# Fitting a helical minibinder to the strands of a DUF4307 domain

How do you grip a patch of β-strands where greasy side chains lie among polar and charged ones? A binder has to cover the hydrocarbon without stranding the polar groups, which lose their water when covered and need new partners. That is the problem at this site on a DUF4307 domain-containing protein from an unclassified Brachybacterium.

Target sequence: MFVAIVIVVGLFVAREEVRYDVLAYNHLASDRIGVDFVVTMAPGTEATCRIQAMNEGRAQVGFVETTIPAQTERRTAHHVEISTQGEAVSAEVVGCTVG

Starting design, 64 residues: SYEEEMMESYLEEGDYEKLAEAFKEIPGFSAEQAATYFEATREAAENGETKIAKFLIARVVNAN

Computed backbone of the complex, before any changes:
Amino acid sequence: MFVAIVIVVGLFVAREEVRYDVLAYNHLASDRIGVDFVVTMAPGTEATCRIQAMNEGRAQVGFVETTIPAQTERRTAHHVEISTQGEAVSAEVVGCTVG
Amino acid sequence: SYEEEMMESYLEEGDYEKLAEAFKEIPGFSAEQAATYFEATREAAENGETKIAKFLIARVVNAN
């Protein structure tokens, strides 16, 4: 049991991750919001990021999934536009995963 | 573009007052959104992330 726990923890720690942060967002139209975000990952990594827009009630009113192709730098900025059902007041990156 | 080059010049000089004013003059952005983009641009520049700061300037200038 102890040896298996050490092996599992070692594999988990060695797992490559994609970090992300929202830089800014802006309303483009009553049904469209733009989101600028940063992705931090090892050069050569391809990732898929999921971004959502929310209304005043914090309900999701728009969603987009975008693929970030392999980059030559660790930290890169990206832009997506989200069509919304009703007016959004905010946007966030829900997550990014390798692949 | 001429606006983009002027804003990049302000950024490189560290003239954040002129940069903030330039963000406010971009059409299609509310005062709140202009401030959000300026703060993000300034923060990136202060962290030495000049490419990200220039990316944000280009996004704002070319949004309309």

The binder faces the target mainly with helices 3 and 4. Opposite them are the target's strand residues Leu23 to Asn26, Asp36, Val38 and Arg75 to His79, plus Glu73 in a loop. All structures and effects here come from a predictive model, not from measurement.

Each mutant is compared with the working design, the best so far. Every replacement is in the binder.

## Helix 3 and the preceding loop

Tyr37Leu, in helix 3, leaves the design about as likely to bind, by the model. The tyrosine lies across the target's Ala24, Tyr25, Asn26 and Asp36 and hydrogen-bonds to the last two, whereas leucine keeps only Ala24. Those hydrogen bonds appear dispensable, perhaps because they largely repay the cost of taking polar groups out of water. With nothing gained, Tyr37 stays.

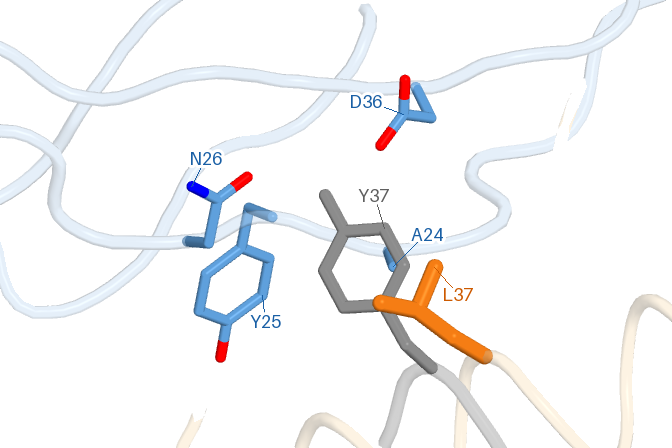
Tyr37Leu beside the target's Ala24, Tyr25, Asn26 and Asp36, with the old side chain gray, the new one orange and target residues blue. Throughout, dashed lines are the polar contacts of just the one model drawn; a bond that most other predictions lack is treated as absent in the text.

Phe29Met, in the loop before helix 3, makes no real difference to the predicted chance of binding. The phenyl ring rests against the target's Asn26, while the flexible methionine finds no lasting partner on the target. This suggests that the ring's contact contributes little. The working design keeps Phe29.

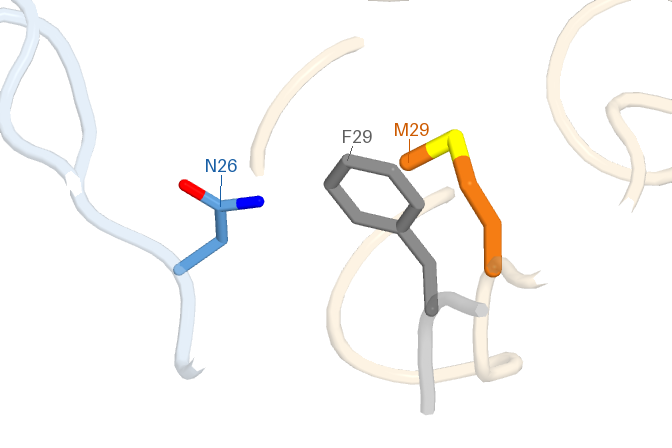
Phe29Met and the target's Asn26.

## Helices 3 and 4 around the target's Asp36

The mutant combining Gln33Arg in helix 3 with Phe55Tyr in helix 4 is less likely to bind, according to the model. Arginine touches the target's Asn26, as glutamine does. Phe55 covers the target's Asp36, Ala77 and His78; tyrosine stays against the first two and hydrogen-bonds to Asp36 and the His78 backbone. New hydrogen bonds evidently do not guarantee a gain. Either replacement could be responsible, and neither is kept.

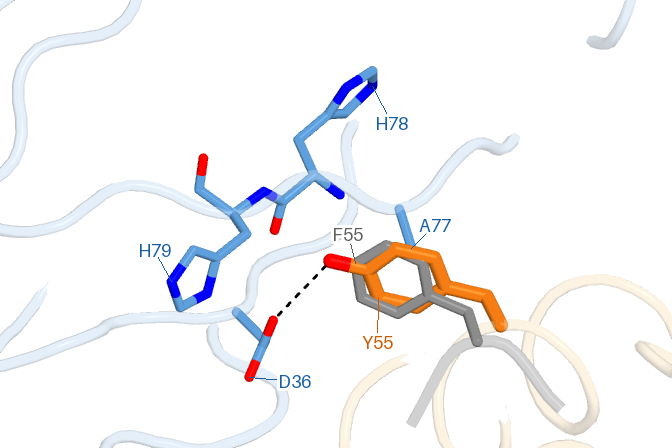
Phe55Tyr with the target's Asp36, Ala77, His78 and His79.

Pairing Phe55Leu with Arg59His, both in helix 4, lowers the modelled likelihood of binding. Leucine only grazes the target's Ala77, giving up most of the ring's coverage. Arg59 forms a salt bridge with the target's Asp36 and a hydrogen bond with His79. Histidine still touches both and hydrogen-bonds to Asp36, but the salt bridge is gone. Lost packing and lost charge pairing are both plausible causes, and the pair is dropped.

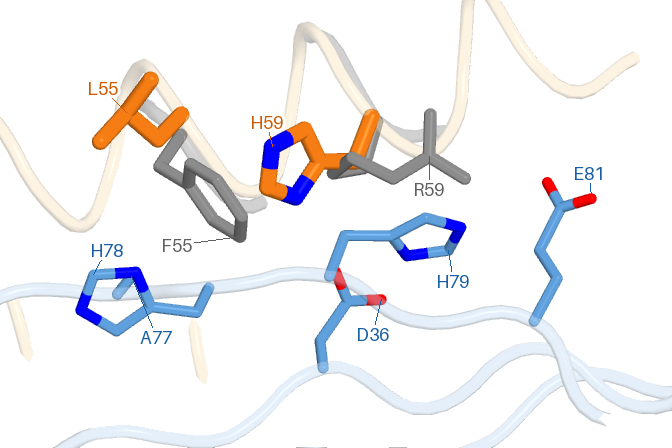
Arg59His and Phe55Leu near the target's Asp36, Ala77, His78, His79 and Glu81.

With Tyr37Trp, the model finds binding far less likely. It cannot place this mutant reliably on the target, so there are no new contacts to read. Since the smaller leucine is tolerated, a reasonable inference is that the indole is too bulky for the space beside the target's Ala24, Asn26 and Asp36. Tyrosine is retained.

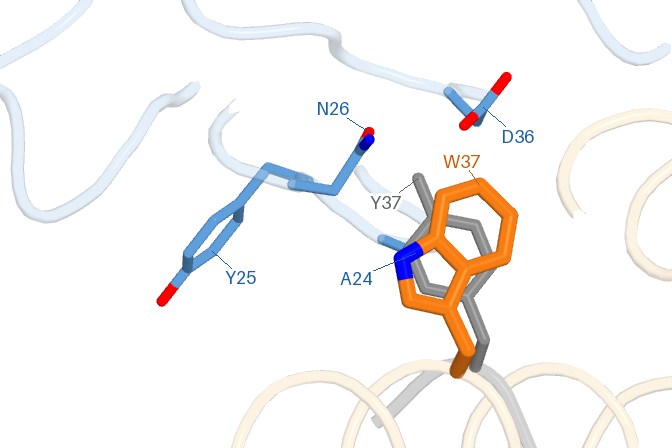
Tyr37Trp by the target's Ala24, Tyr25, Asn26 and Asp36.

## The flanks, by the target's Glu73 and Asn26

Thr36Val in helix 3, together with Lys51His in helix 4, leaves predicted binding about as likely as before. Valine swaps a hydroxyl for a methyl and turns a glancing contact with the target's Ala24 into a fuller one. Histidine stays against the target's Glu73 but trades lysine's salt bridge for a hydrogen bond to the Arg75 backbone. The effects may both be small or may cancel. Neither replacement carries forward.

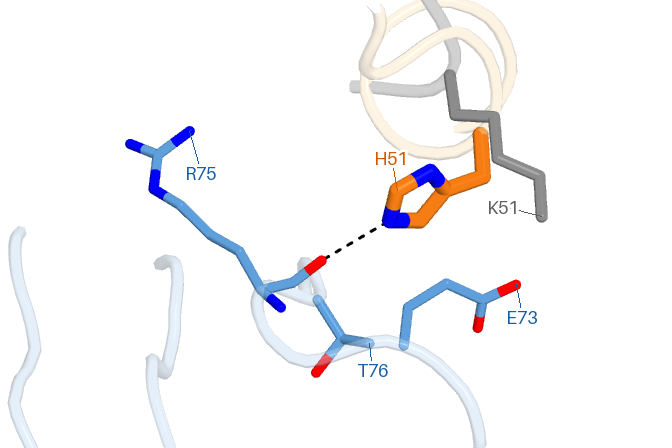
Lys51His with the target's Glu73, Arg75 and Thr76.

Gln33Met plus Glu49Trp, the latter in the loop before helix 4, gives a mutant that the model rates more likely to bind. Methionine takes over glutamine's contact with the target's Asn26. Tryptophan gives up glutamate's salt bridge to the target's Arg75 but still lies against that residue. Elsewhere, the binder's Ile52 gains contact with the target's Ala77, and Arg59 fits more closely against Asp36.

An indole can suit arginine by covering its hydrocarbon stem or engaging its charge, and an exposed salt bridge is often worth little. Still, the credit cannot be divided between the replacements. Both enter the working design.

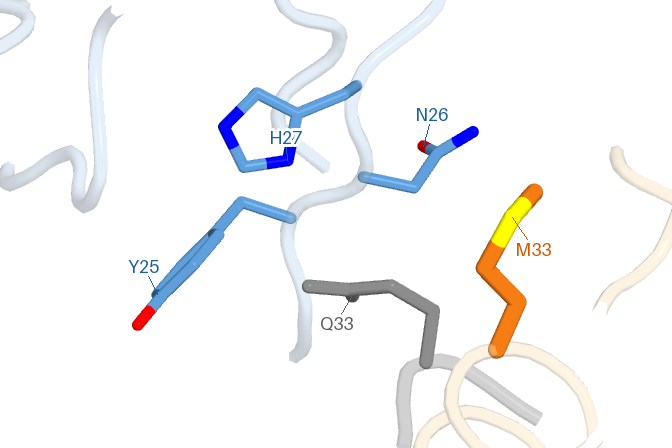
Gln33Met beside the target's Tyr25, Asn26 and His27.

## Along helix 4 and its neighbor

Arg59Tyr makes the design much less likely to bind in the prediction, and no dependable complex emerges. Arginine pairs with the target's Asp36 while hydrogen-bonding to His79. A rigid, neutral phenol cannot supply that salt bridge and probably cannot match the geometry either. The working design keeps arginine.

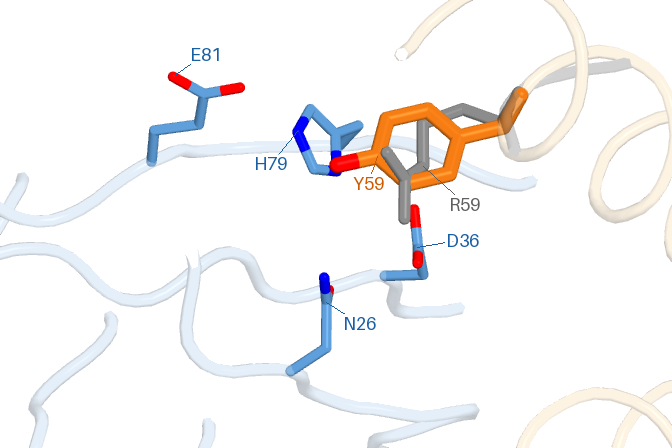
Arg59Tyr laid onto the working design's pose, near the target's Asn26, Asp36, His79 and Glu81.

For Lys51Arg, the modelled odds of binding hardly move. Arginine remains against the target's Glu73, but despite its charge it loses the salt bridge, and it hydrogen-bonds to the Arg75 backbone instead. Histidine makes the same trade, so this position seems to accept several polar arrangements. Lys51 stays.

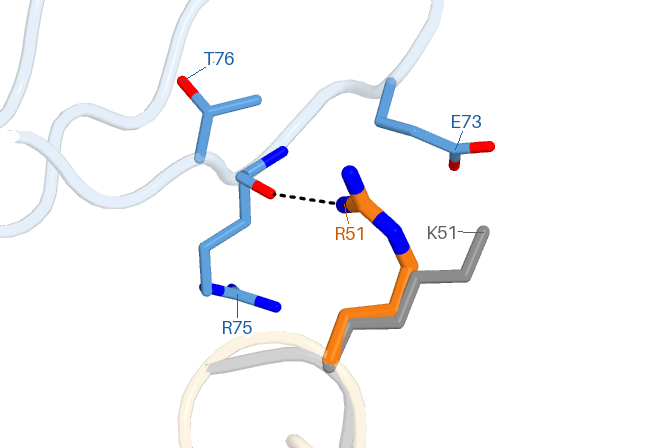
Lys51Arg alongside the target's Glu73, Arg75 and Thr76.

Combining Ile52Asp with Phe55Tyr, both in helix 4, sharply reduces the likelihood of binding, by the model. Isoleucine nestles among the target's Leu23, Arg75, Thr76 and Ala77. Aspartate still touches Leu23 and forms a salt bridge with Arg75, but loses Thr76 and Ala77. Tyrosine adds contact with Leu23 and hydrogen bonds to Asp36 and the backbone of His78 and His79.

Putting a carboxylate in a greasy spot may cost more than these polar bonds return. However, Phe55Tyr also appears in an earlier unfavorable pair and could share the blame. Both are discarded.

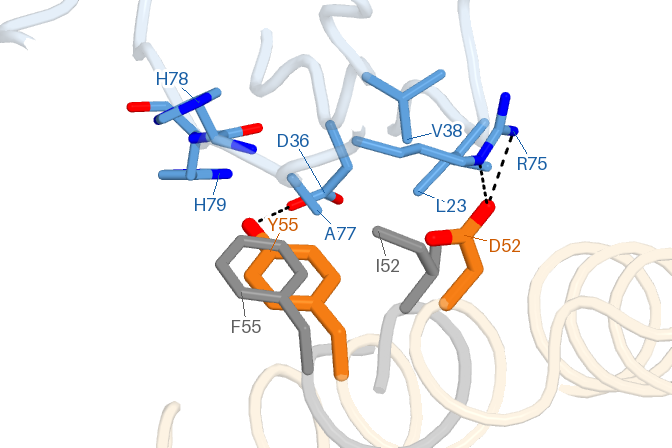
Phe55Tyr and Ile52Asp among the target's Leu23, Asp36, Val38, Arg75, Ala77, His78 and His79.

Back in helix 3, Tyr37Thr is far less likely to bind, the model says, and its placement on the target is uncertain. Threonine has a hydroxyl, but is probably too short to reproduce tyrosine's contact with the target's Ala24 or its bonds to Asn26 and Asp36. Taken with leucine and tryptophan, this points to a need for hydrophobic bulk within size limits. Tyr37 remains.

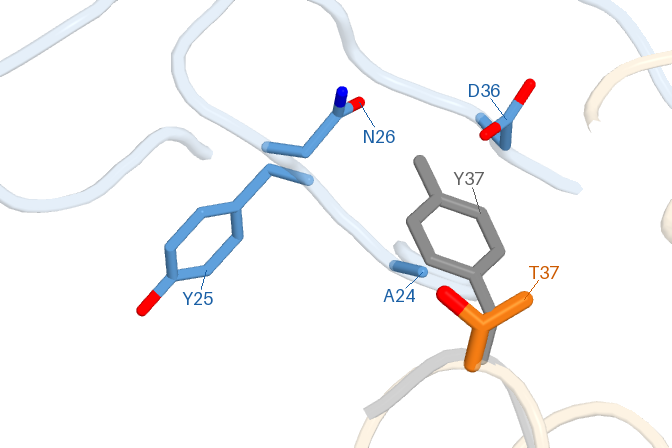
Tyr37Thr laid onto the working design's pose, by the target's Ala24, Tyr25, Asn26 and Asp36.

Arg59Lys brings a large drop in the predicted likelihood of binding. The model settles on no trustworthy arrangement, even though the positive charge is preserved. Lysine ends in a single amine, whereas arginine's broad, flat guanidinium offers hydrogen bonds in several directions. Engaging the target's Asp36 and His79 together may depend on that shape and reach, and the replacement is not kept.

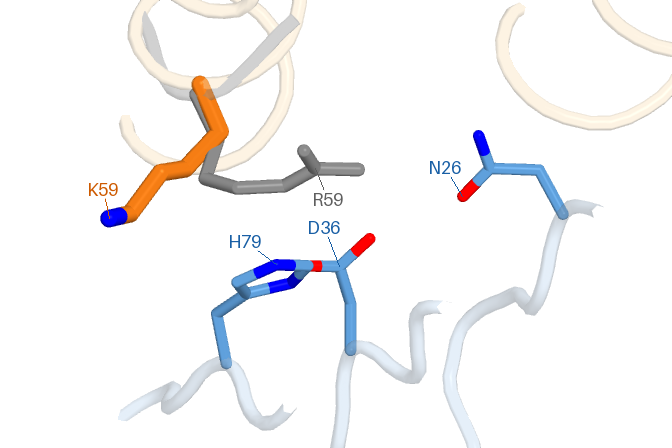
Arg59Lys laid onto the working design's pose, with the target's Asn26, Asp36 and His79.

The Arg59Glu mutant is much less likely to bind in the model's view, again without a credible bound structure. A negative charge now takes the place of the partner for the target's Asp36, so repulsion is plausible. Yet tyrosine and lysine also fare badly, which makes the loss of arginine itself the simpler shared explanation. Arg59 stays.

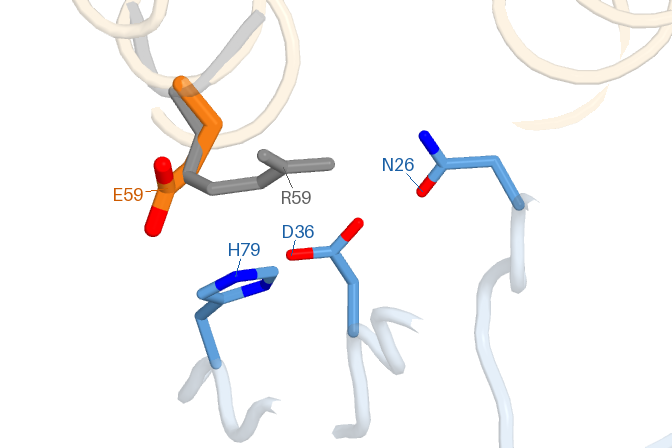
Arg59Glu laid onto the working design's pose, near the target's Asn26, Asp36 and His79.

When Ile52Asp accompanies Arg59Tyr, binding is predicted to be far less likely, and the complex is too uncertain to interpret. The mutant removes both the isoleucine beside the target's Leu23 and the arginine paired with Asp36. Because Arg59Tyr alone causes a large drop, this says little about aspartate at position 52. Neither is adopted.

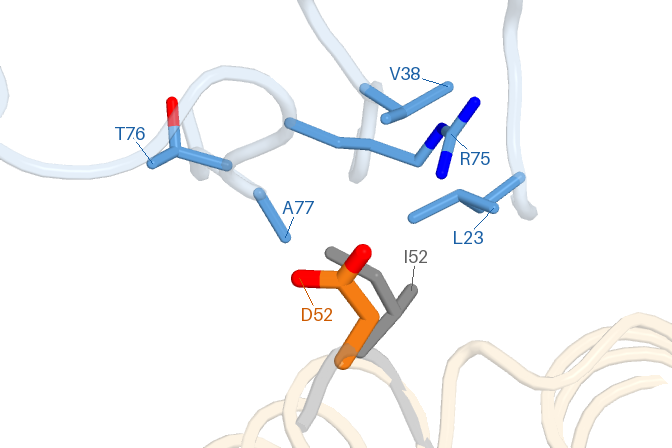
Ile52Asp laid onto the working design's pose, amid the target's Leu23, Val38, Arg75, Thr76 and Ala77.

Leu56Arg, in helix 4, leaves the design far less likely to bind by the model's estimate. Leucine sits against the target's Leu23 and Asp36, and the mutant yields no reliable docking to compare. An arginine near Asp36 might look attractive, but that residue already pairs with the binder's Arg59. The long, charged side chain probably fits poorly where leucine covers Leu23. Leu56 is retained.

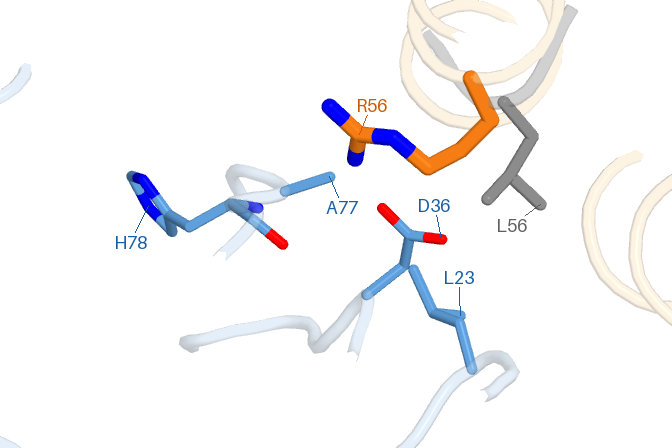
Leu56Arg laid onto the working design's pose, beside the target's Leu23, Asp36, Ala77 and His78.

## Helix 3 along the target's Leu23 to Asn26

Ala40Val lowers the chance of binding, as modelled. Alanine just brushes the target's Leu23 and Ala24, while valine makes firmer contact with Leu23. The contacts do not explain the decline. Valine's branch might crowd the interface or sit less comfortably in the helix than alanine does. The working design keeps Ala40.

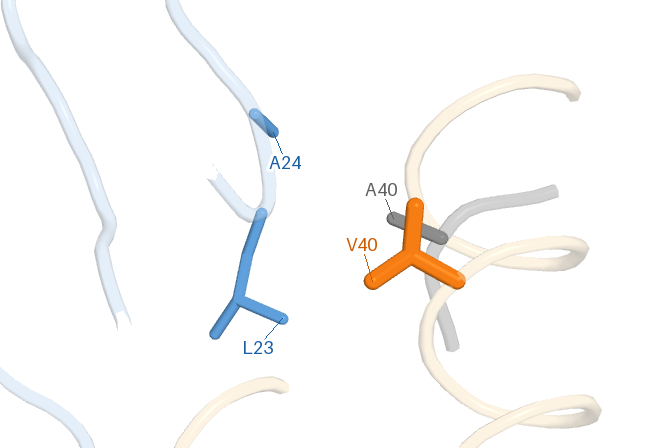
Ala40Val with the target's Leu23 and Ala24.

Met33Val produces a mutant that is more likely to bind, by the model. Valine touches the target's Asn26, as methionine does. Meanwhile the binder's Tyr37 loses its packing and hydrogen bond with Asn26, and Arg59 lies less closely against Asp36 while keeping the salt bridge. These changes do not account for the gain, though a compact side chain may have less motion to lose on binding. Val33 joins the working design.

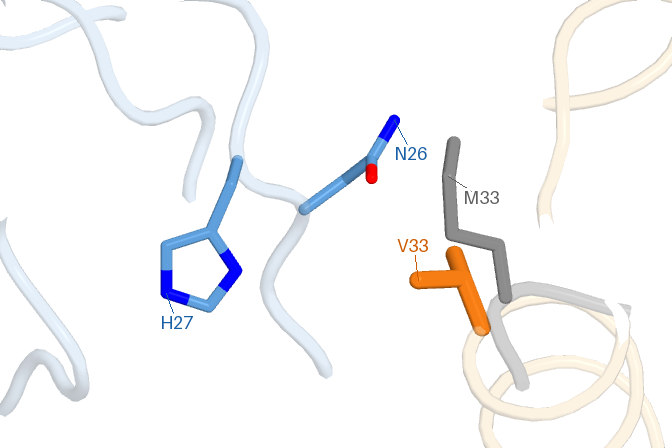
Met33Val next to the target's Asn26 and His27.

## The whole interface

The Met33Val mutant is the best design overall. It differs from the start by Gln33Val and Glu49Trp, and the model considers it far more likely to bind, with a confidently predicted interface.

Final design: SYEEEMMESYLEEGDYEKLAEAFKEIPGFSAEVAATYFEATREAAENGWTKIAKFLIARVVNAN

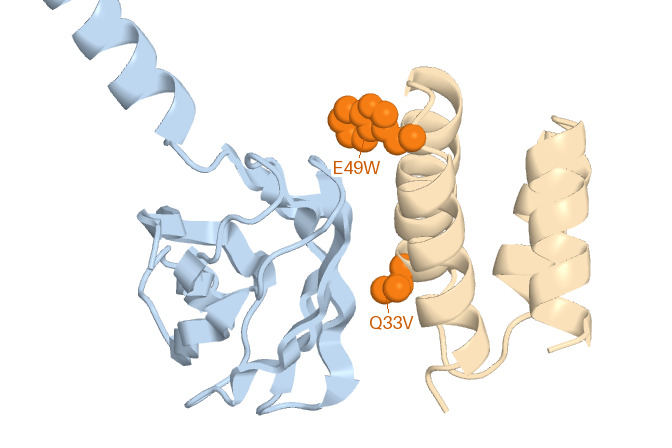
The final complex, with the target pale blue, the binder pale orange and the side chains that differ from the start as orange spheres.

So what does this target want? The predictions favor arginine at binder position 59, spanning the target's Asp36 and His79, with even lysine a poor substitute. They also favor a hydrophobic face on helix 4: Ile52 and Leu56 against the target's Leu23, and Phe55 over Ala77 and His78. The case for Leu56 rests on a single replacement, while Ile52 and Phe55 change only in pairs, so their individual roles are less certain.

On helix 3, the model prefers a medium to large hydrophobic side chain at 37, tyrosine or leucine, against the target's Ala24. It favors alanine over valine at 40, and valine over methionine at 33 beside the target's Asn26. Tryptophan at 49, against the target's Arg75, belongs to a favorable pair but is never tested alone. Positions 29 and 51 look forgiving.

The predictions argue against tryptophan or threonine at 37, against charge in the hydrophobic face of helix 4, and against giving up Arg59 or trading snug packing for extra polar bonds.